# Design review of an antibody Fv against a phage protein

Target phage protein: MLAEQAKRLARINRAALLKSKKKTYKYVKKRIVSSVEIGGSFVQFNRDEISYEAIKAIYKEGYTLQLSNEYGTTILTVIWE

Starting Fv: VH: QVQLVQSGAEVKKPGESVKVSCKASGYSFTRRAIHWVRQAPGQGLEWMGWIHTGNGFTQYNEKFKGRVTITADKSTSTAYMELSSLRSEDTAVYYCARRVRPDIYWGQGTTVTVSS VL: DIQMTQSPSSLSASVGDRVTITCKASQNFVLDLAWYQQKPGKAPKLLISSTSTLQSGVPSRFSGSGSGTDFTLTISSLQPEDFATYFCQQDYFNILTFGQGTKVEIK

The site combines a helix bearing Tyr52, Ile55, Lys56 and Tyr59 with strands carrying Thr64 to Leu67 and Leu76 to Ile79, followed by the terminal Glu81. Binder residues are always labelled heavy-chain or light-chain, and unlabelled residues belong to the target. Numbering is sequential along each chain. All structures and outcomes here are computed predictions, plausible but unverified by experiment.

## The Leu67 patch, the Gly62 loop and the rim

Trial 1 combines heavy-chain R31N with light-chain F29V/F93D. The arginine forms a salt bridge with Glu81, light-chain Phe29 rests on Tyr52 and Ile55, and light-chain Phe93 lies among Ile55, Leu65, Gln66, Leu67 and Leu76. The variant ranks far below the start, and no reliable complex is predicted. Placing a carboxylate in a mostly hydrophobic patch is a likely cause, though the other changes may contribute.

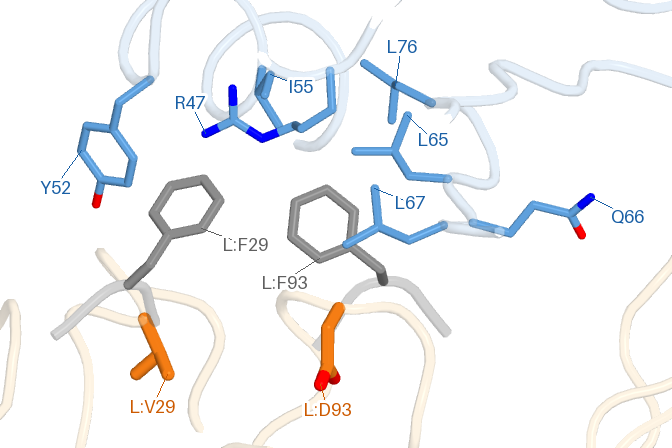
Light-chain F93D/F29V near Tyr52, Ile55 and Leu67, with old side chains gray, new ones orange and target residues blue. In every panel, a dashed line is a polar contact in that particular model; the text counts only contacts that most of the models share.

Trial 2 makes heavy-chain R101L and light-chain Y92K. The arginine hydrogen-bonds to the backbone of Tyr59, Gly62 and Tyr63, while the tyrosine grazes Leu67. This pair ranks much worse. Leucine still touches Tyr59, but its side chain cannot donate hydrogen bonds, and lysine finds no lasting partner. Either change could be responsible.

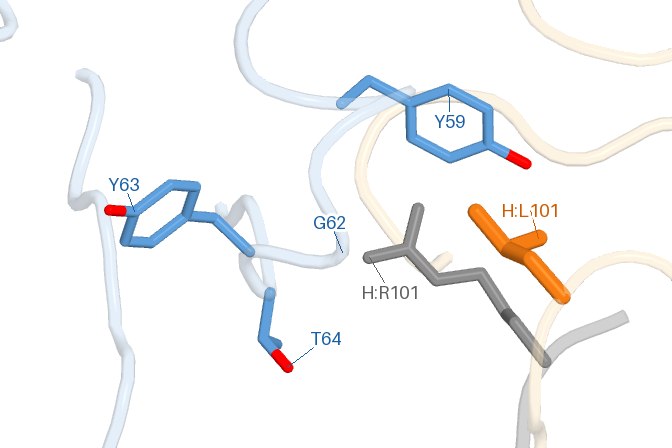
Heavy-chain R101L beside Tyr59, Gly62, Tyr63 and Thr64.

In trial 3, heavy-chain R31K and light-chain Y92D replace the arginine paired with Glu81 and the tyrosine beside Leu67. The design ranks lower, so the start remains the running best. Neither new residue holds a contact: lysine keeps the positive charge without keeping the salt bridge. As in trial 2, exchanging the tyrosine ring for a charge may be part of the cost.

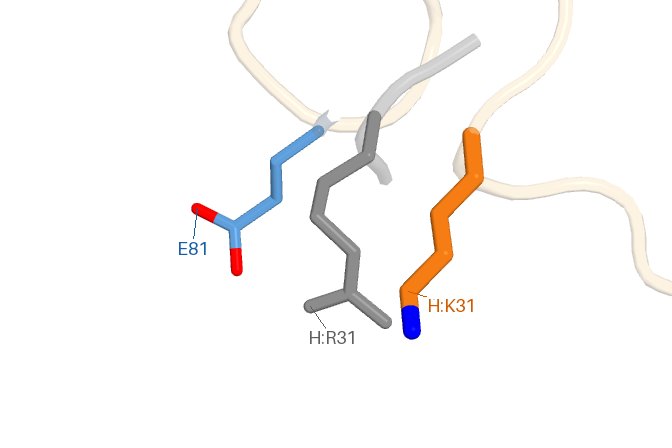
Heavy-chain R31K with Glu81.

Trial 4 introduces heavy-chain T58K and light-chain V30I, where neither old residue touches the target consistently. It ranks higher, and both changes carry forward. The lysine brushes Gln66 and the isoleucine brushes Lys56, while heavy-chain His52 gains contact with Glu81. Longer side chains may fill out the rim, but such faint contacts explain little.

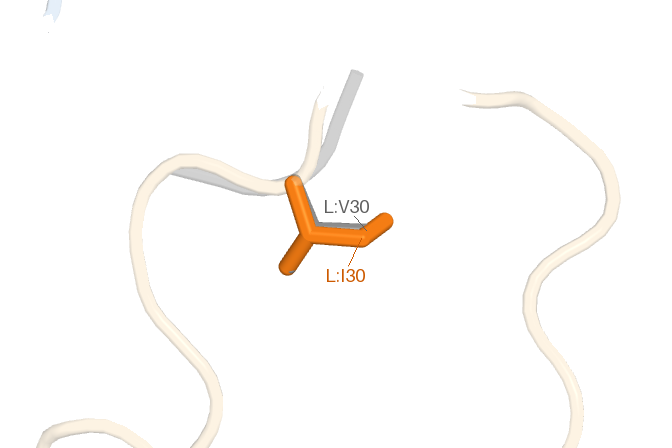
Light-chain V30I, with no target residue near enough to draw.

## Around Tyr59 and the neighbouring strands

Trial 5 joins heavy-chain W50T to light-chain D91M/N94Y. The tryptophan lies against Gln66, the aspartate hydrogen-bonds to Tyr59, and the asparagine touches Thr64. The result ranks far worse than the running best. Threonine makes no stable contact, methionine meets Tyr59 without a hydrogen bond, and the new tyrosine touches Gln66. Heavy-chain His52 also leaves Ile79 and Glu81. Losing both a broad aromatic surface and a polar partner for Tyr59 probably outweighs the new contacts.

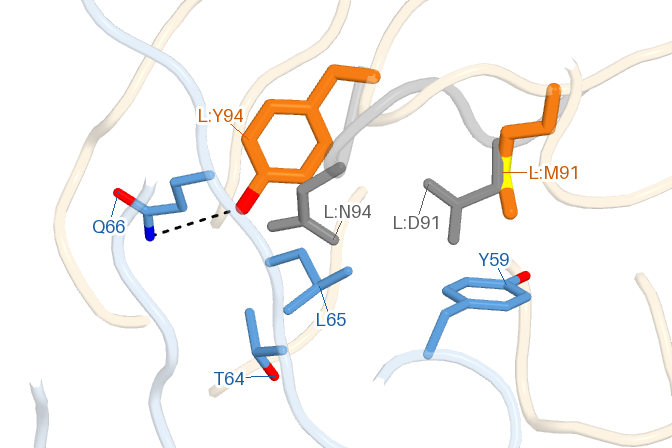
Light-chain N94Y/D91M near Tyr59, Thr64 and Gln66.

Heavy-chain R99L and light-chain L31I/F93N make up trial 6. The arginine hydrogen-bonds to Tyr59, the original leucine leans on it, and the phenylalanine covers the Leu67 patch. The design ranks much lower and cannot be placed confidently on the target. Small, polar asparagine seems a poor substitute for the ring, although its effect is not isolated.

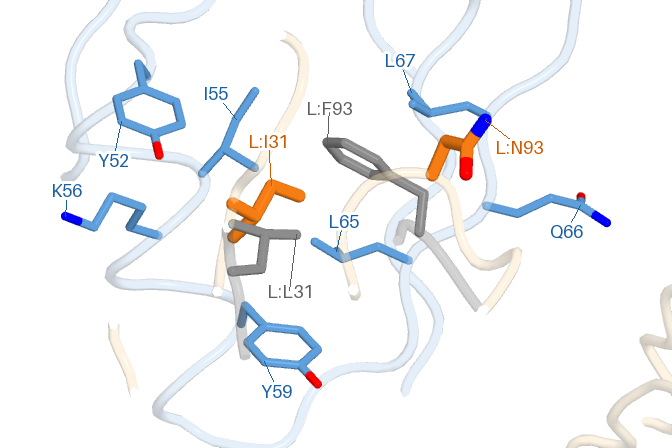
Light-chain F93N/L31I with Ile55, Tyr59, Leu65 and Leu67.

Trial 7 tests heavy-chain N55W with light-chain F93L/N94I. These replace a hydrogen bond to the Glu81 backbone, the ring on the Leu67 patch and a contact with Thr64. It ranks far lower, with no dependable pose. Hydrophobicity alone may be insufficient at the patch, but the bulky tryptophan or the isoleucine could also be at fault.

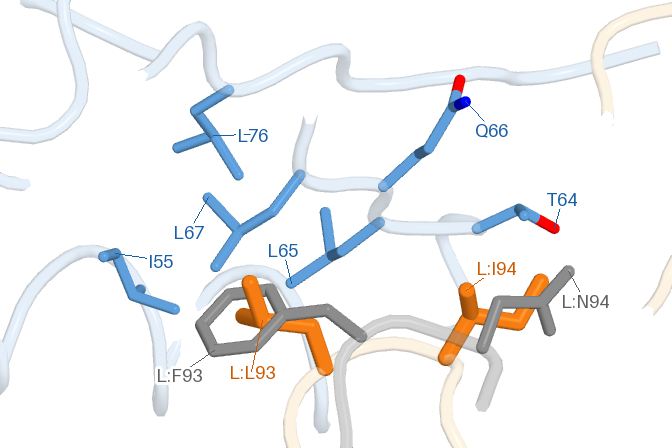
Light-chain F93L/N94I near Ile55, Thr64, Leu67 and Leu76.

Trial 8 combines heavy-chain N55T/R101G with light-chain D32N/N94S. In that order, the old residues bond to the Glu81 backbone, bond to the backbone around Gly62, bond to Tyr59 and touch Thr64. The ranking is about level, and the changes are not kept. Threonine now meets Ile79, glycine only skims the target, asparagine touches Tyr59 without bonding, and serine bonds to the Leu65 backbone. Heavy-chain Arg99 moves its hydrogen bond to the Tyr63 backbone, perhaps covering for the missing arginine.

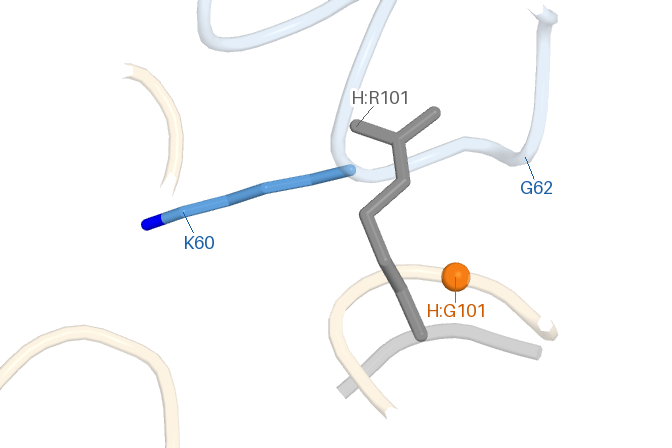
Heavy-chain R101G beside Lys60 and Gly62.

## The helix face and the heavy-chain CDR3 loop

Trial 9 makes heavy-chain R31G and light-chain F29D/I30Y, replacing the Glu81 salt bridge, a ring against Tyr52 and a faint touch on Lys56. It ranks about the same, leaving the running best in place. Glycine and aspartate only graze the old partners, but the new tyrosine's backbone bonds to Tyr52, and light-chain Leu31 reaches Leu65. The lost contacts appear either modest in value or replaceable.

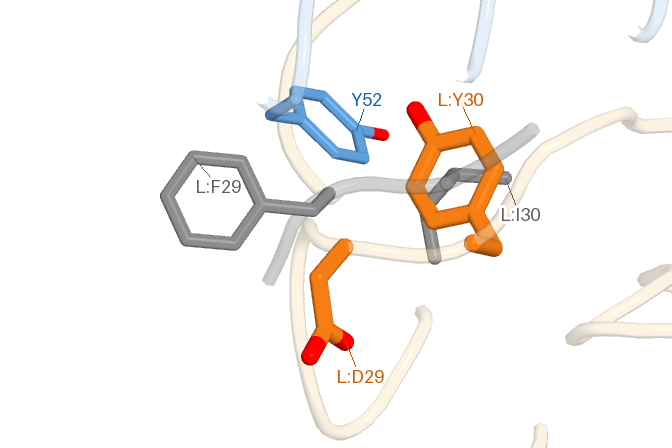
Light-chain I30Y/F29D next to Tyr52.

Trial 10 brings heavy-chain R101G/P102V and light-chain L33F/I95V. Of the old residues, only the arginine engages the target, through Tyr59, Gly62 and Tyr63. The set is expected to enhance affinity and becomes the running best. None of the new residues makes steady contact, though light-chain Leu31 gains Leu65 as light-chain Phe93 loses Leu65 and Gln66. The contacts do not explain the gain, which may come from loop shape or internal packing. The arginine's hydrogen bonds look dispensable, so their loss alone is unlikely to explain trial 2.

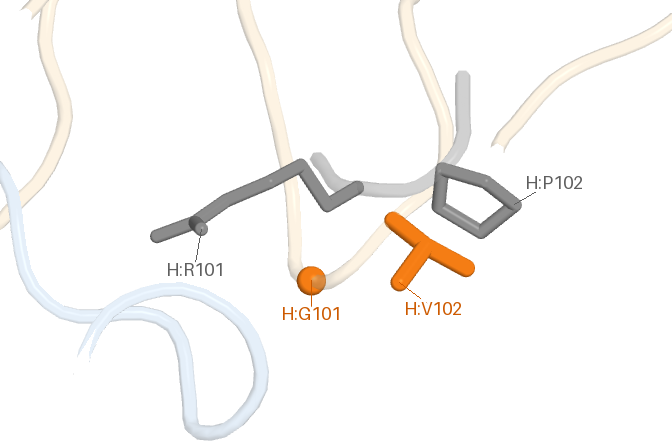
Heavy-chain R101G/P102V, with no target residue close enough to show.

Trial 11 applies heavy-chain R31G/N55T/R99K and light-chain F29D. Heavy-chain Arg31 and Asn55 hold Glu81, heavy-chain Arg99 lies on Tyr59 and bonds to the Tyr63 backbone, and the phenylalanine touches Tyr52. The variant ranks worse. Lysine bonds to Tyr59 instead, threonine meets Ile79, and glycine and aspartate make only glancing contacts. Because the other changes appeared in level trials, suspicion falls on the lysine, which lacks arginine's flat, multiply bonding guanidinium group.

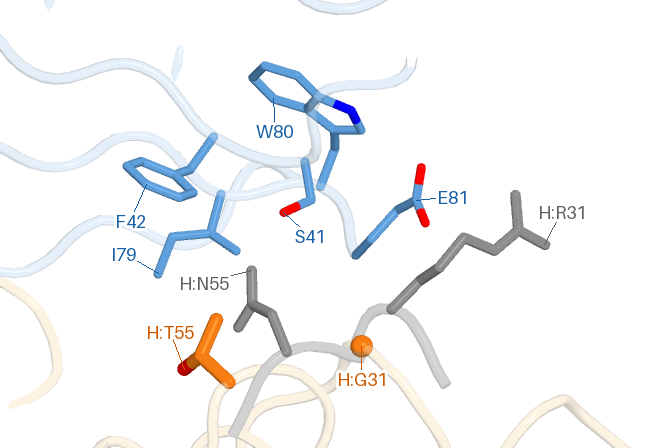
Heavy-chain N55T/R31G near Ser41, Ile79 and Glu81.

In trial 12, light-chain F29V/L31M alters the ring on Tyr52 and the leucine set among Ile55, Tyr59 and Leu65. It ranks far below the running best. Valine loses Tyr52, while methionine keeps Ile55 and Tyr59 but not Leu65. Since trial 9 tolerates losing the ring, a plausible reading is that flexible methionine fits less well than branched leucine, though valine may carry its own penalty.

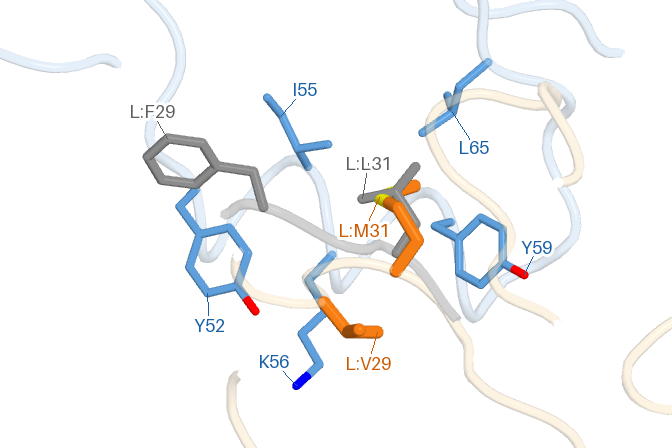
Light-chain L31M/F29V with Tyr52, Ile55, Tyr59 and Leu65.

Trial 13 pairs heavy-chain R99L with light-chain F29Y/L31E/F93G. The arginine contacts Tyr59 and Tyr63, and the light-chain residues together span Tyr52, Ile55, Tyr59 and the Leu67 patch. This design ranks much worse and yields no trustworthy complex. Glutamate would put charge against hydrophobic side chains and glycine would leave the patch uncovered, both probably costly.

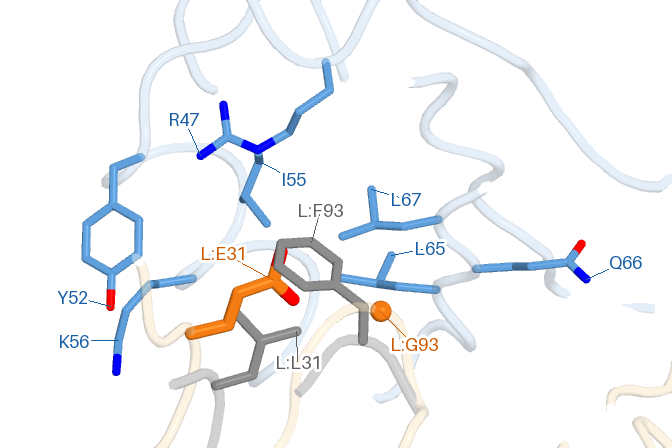
Light-chain L31E/F93G near Ile55, Lys56, Leu65 and Leu67.

## The Arg47 edge and the strand surface

Trial 14 makes heavy-chain R32S/I104Y and light-chain F29D. Neither old heavy-chain residue has a lasting target contact, and the phenylalanine rests on Tyr52. The design ranks better and becomes the running best. Serine lightly touches Thr64, tyrosine brushes Tyr59, and aspartate grazes Arg47 and Tyr52. Heavy-chain Arg99 adds a bond to the Tyr59 backbone, heavy-chain Val102 meets Lys60, and light-chain Phe93 regains Leu65. Aspartate may suit the positive Arg47, but trials 9 and 11 include it without a gain, so better seating of the heavy-chain loops may matter more.

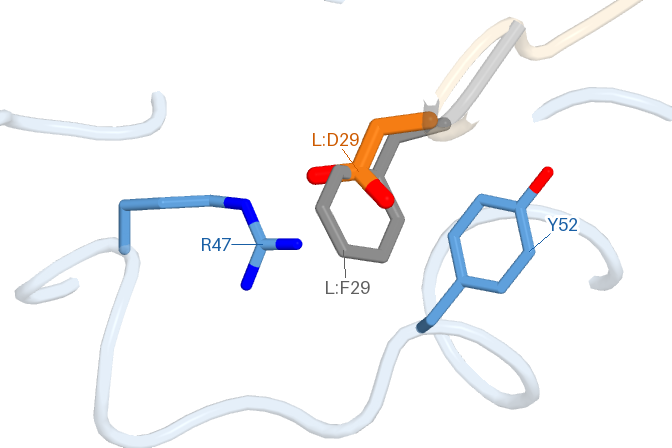
Light-chain F29D beside Arg47 and Tyr52.

Trial 15 tests heavy-chain S32Y and light-chain F93I, replacing the serine near Thr64 and the ring on the Leu67 patch. It ranks far lower. Isoleucine reaches the same residues as phenylalanine, the tyrosine has no stable partner, and light-chain Asp32 loses its bond to Tyr59. A branched side chain may fill the patch less well than a flat ring, or the larger heavy-chain residue may disturb its neighbours.

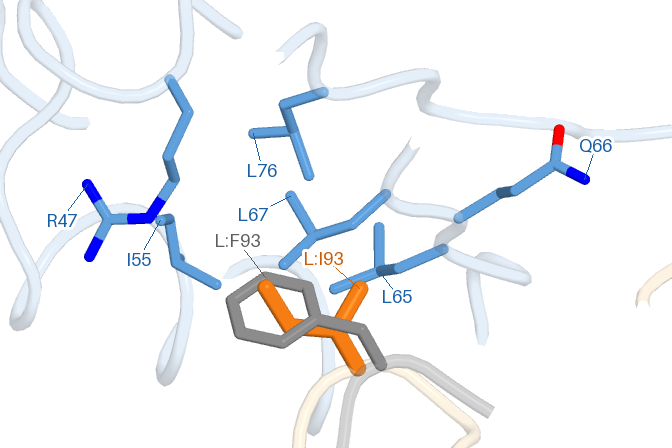
Light-chain F93I among Ile55, Leu65, Gln66, Leu67 and Leu76.

Trial 16 combines heavy-chain F57N/R99L with light-chain N28I/F93D. Heavy-chain Phe57 covers Phe42, Thr77 and Ile79, the arginine bonds to the Tyr59 and Tyr63 backbones, light-chain Asn28 skims Tyr52, and light-chain Phe93 fills its patch. The variant ranks much worse, and its pose is uncertain. Stripping two aromatic contacts along with the backbone bonds probably removes too much support.

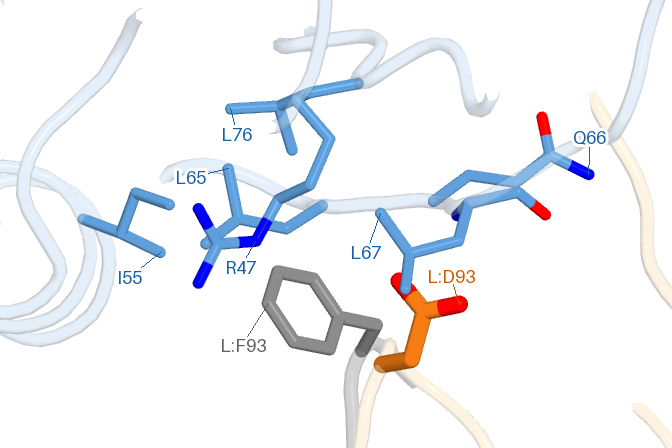
Light-chain F93D near Arg47, Ile55, Leu67 and Leu76.

## The whole interface

The best design overall comes from trial 14 and ranks far above the start, with a confidently predicted interface. It carries heavy-chain R32S/T58K/R101G/P102V/I104Y and light-chain F29D/V30I/L33F/I95V.

Final Fv: VH: QVQLVQSGAEVKKPGESVKVSCKASGYSFTRSAIHWVRQAPGQGLEWMGWIHTGNGFKQYNEKFKGRVTITADKSTSTAYMELSSLRSEDTAVYYCARRVGVDYYWGQGTTVTVSS VL: DIQMTQSPSSLSASVGDRVTITCKASQNDILDFAWYQQKPGKAPKLLISSTSTLQSGVPSRFSGSGSGTDFTLTISSLQPEDFATYFCQQDYFNVLTFGQGTKVEIK

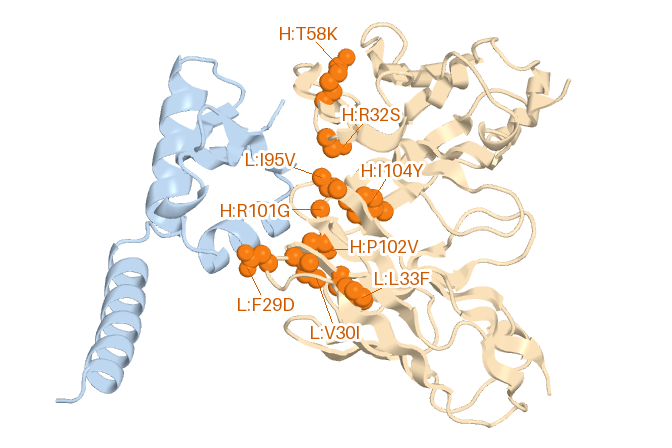
The final complex, with the target pale blue, the binder pale orange and side chains that differ from the start as orange spheres.

The predictions favor a hydrophobic core, with light-chain Phe93 on the patch formed by Ile55, Leu65, Leu67 and Leu76, and light-chain Leu31 between Ile55, Tyr59 and Leu65. Every replacement of either ranks far lower, even hydrophobic ones, although always alongside other changes. Around Tyr59 they favor hydrogen-bonding partners: light-chain Asp32 and Asp91 for the side chain, and heavy-chain Arg99 for the backbone there and at Tyr63. The strands are best covered by aromatic residues, namely heavy-chain Trp50, His52 and Phe57, with light-chain Tyr92 at Leu67.

The predicted gains come from sets of changes around this core, where heavy-chain position 101 accepts glycine and light-chain position 29 accepts aspartate. The changes to avoid are charges at light-chain positions 31, 92 and 93, smaller side chains in place of the aromatics on the strands, and nonpolar substitutes for the polar partners of Tyr59.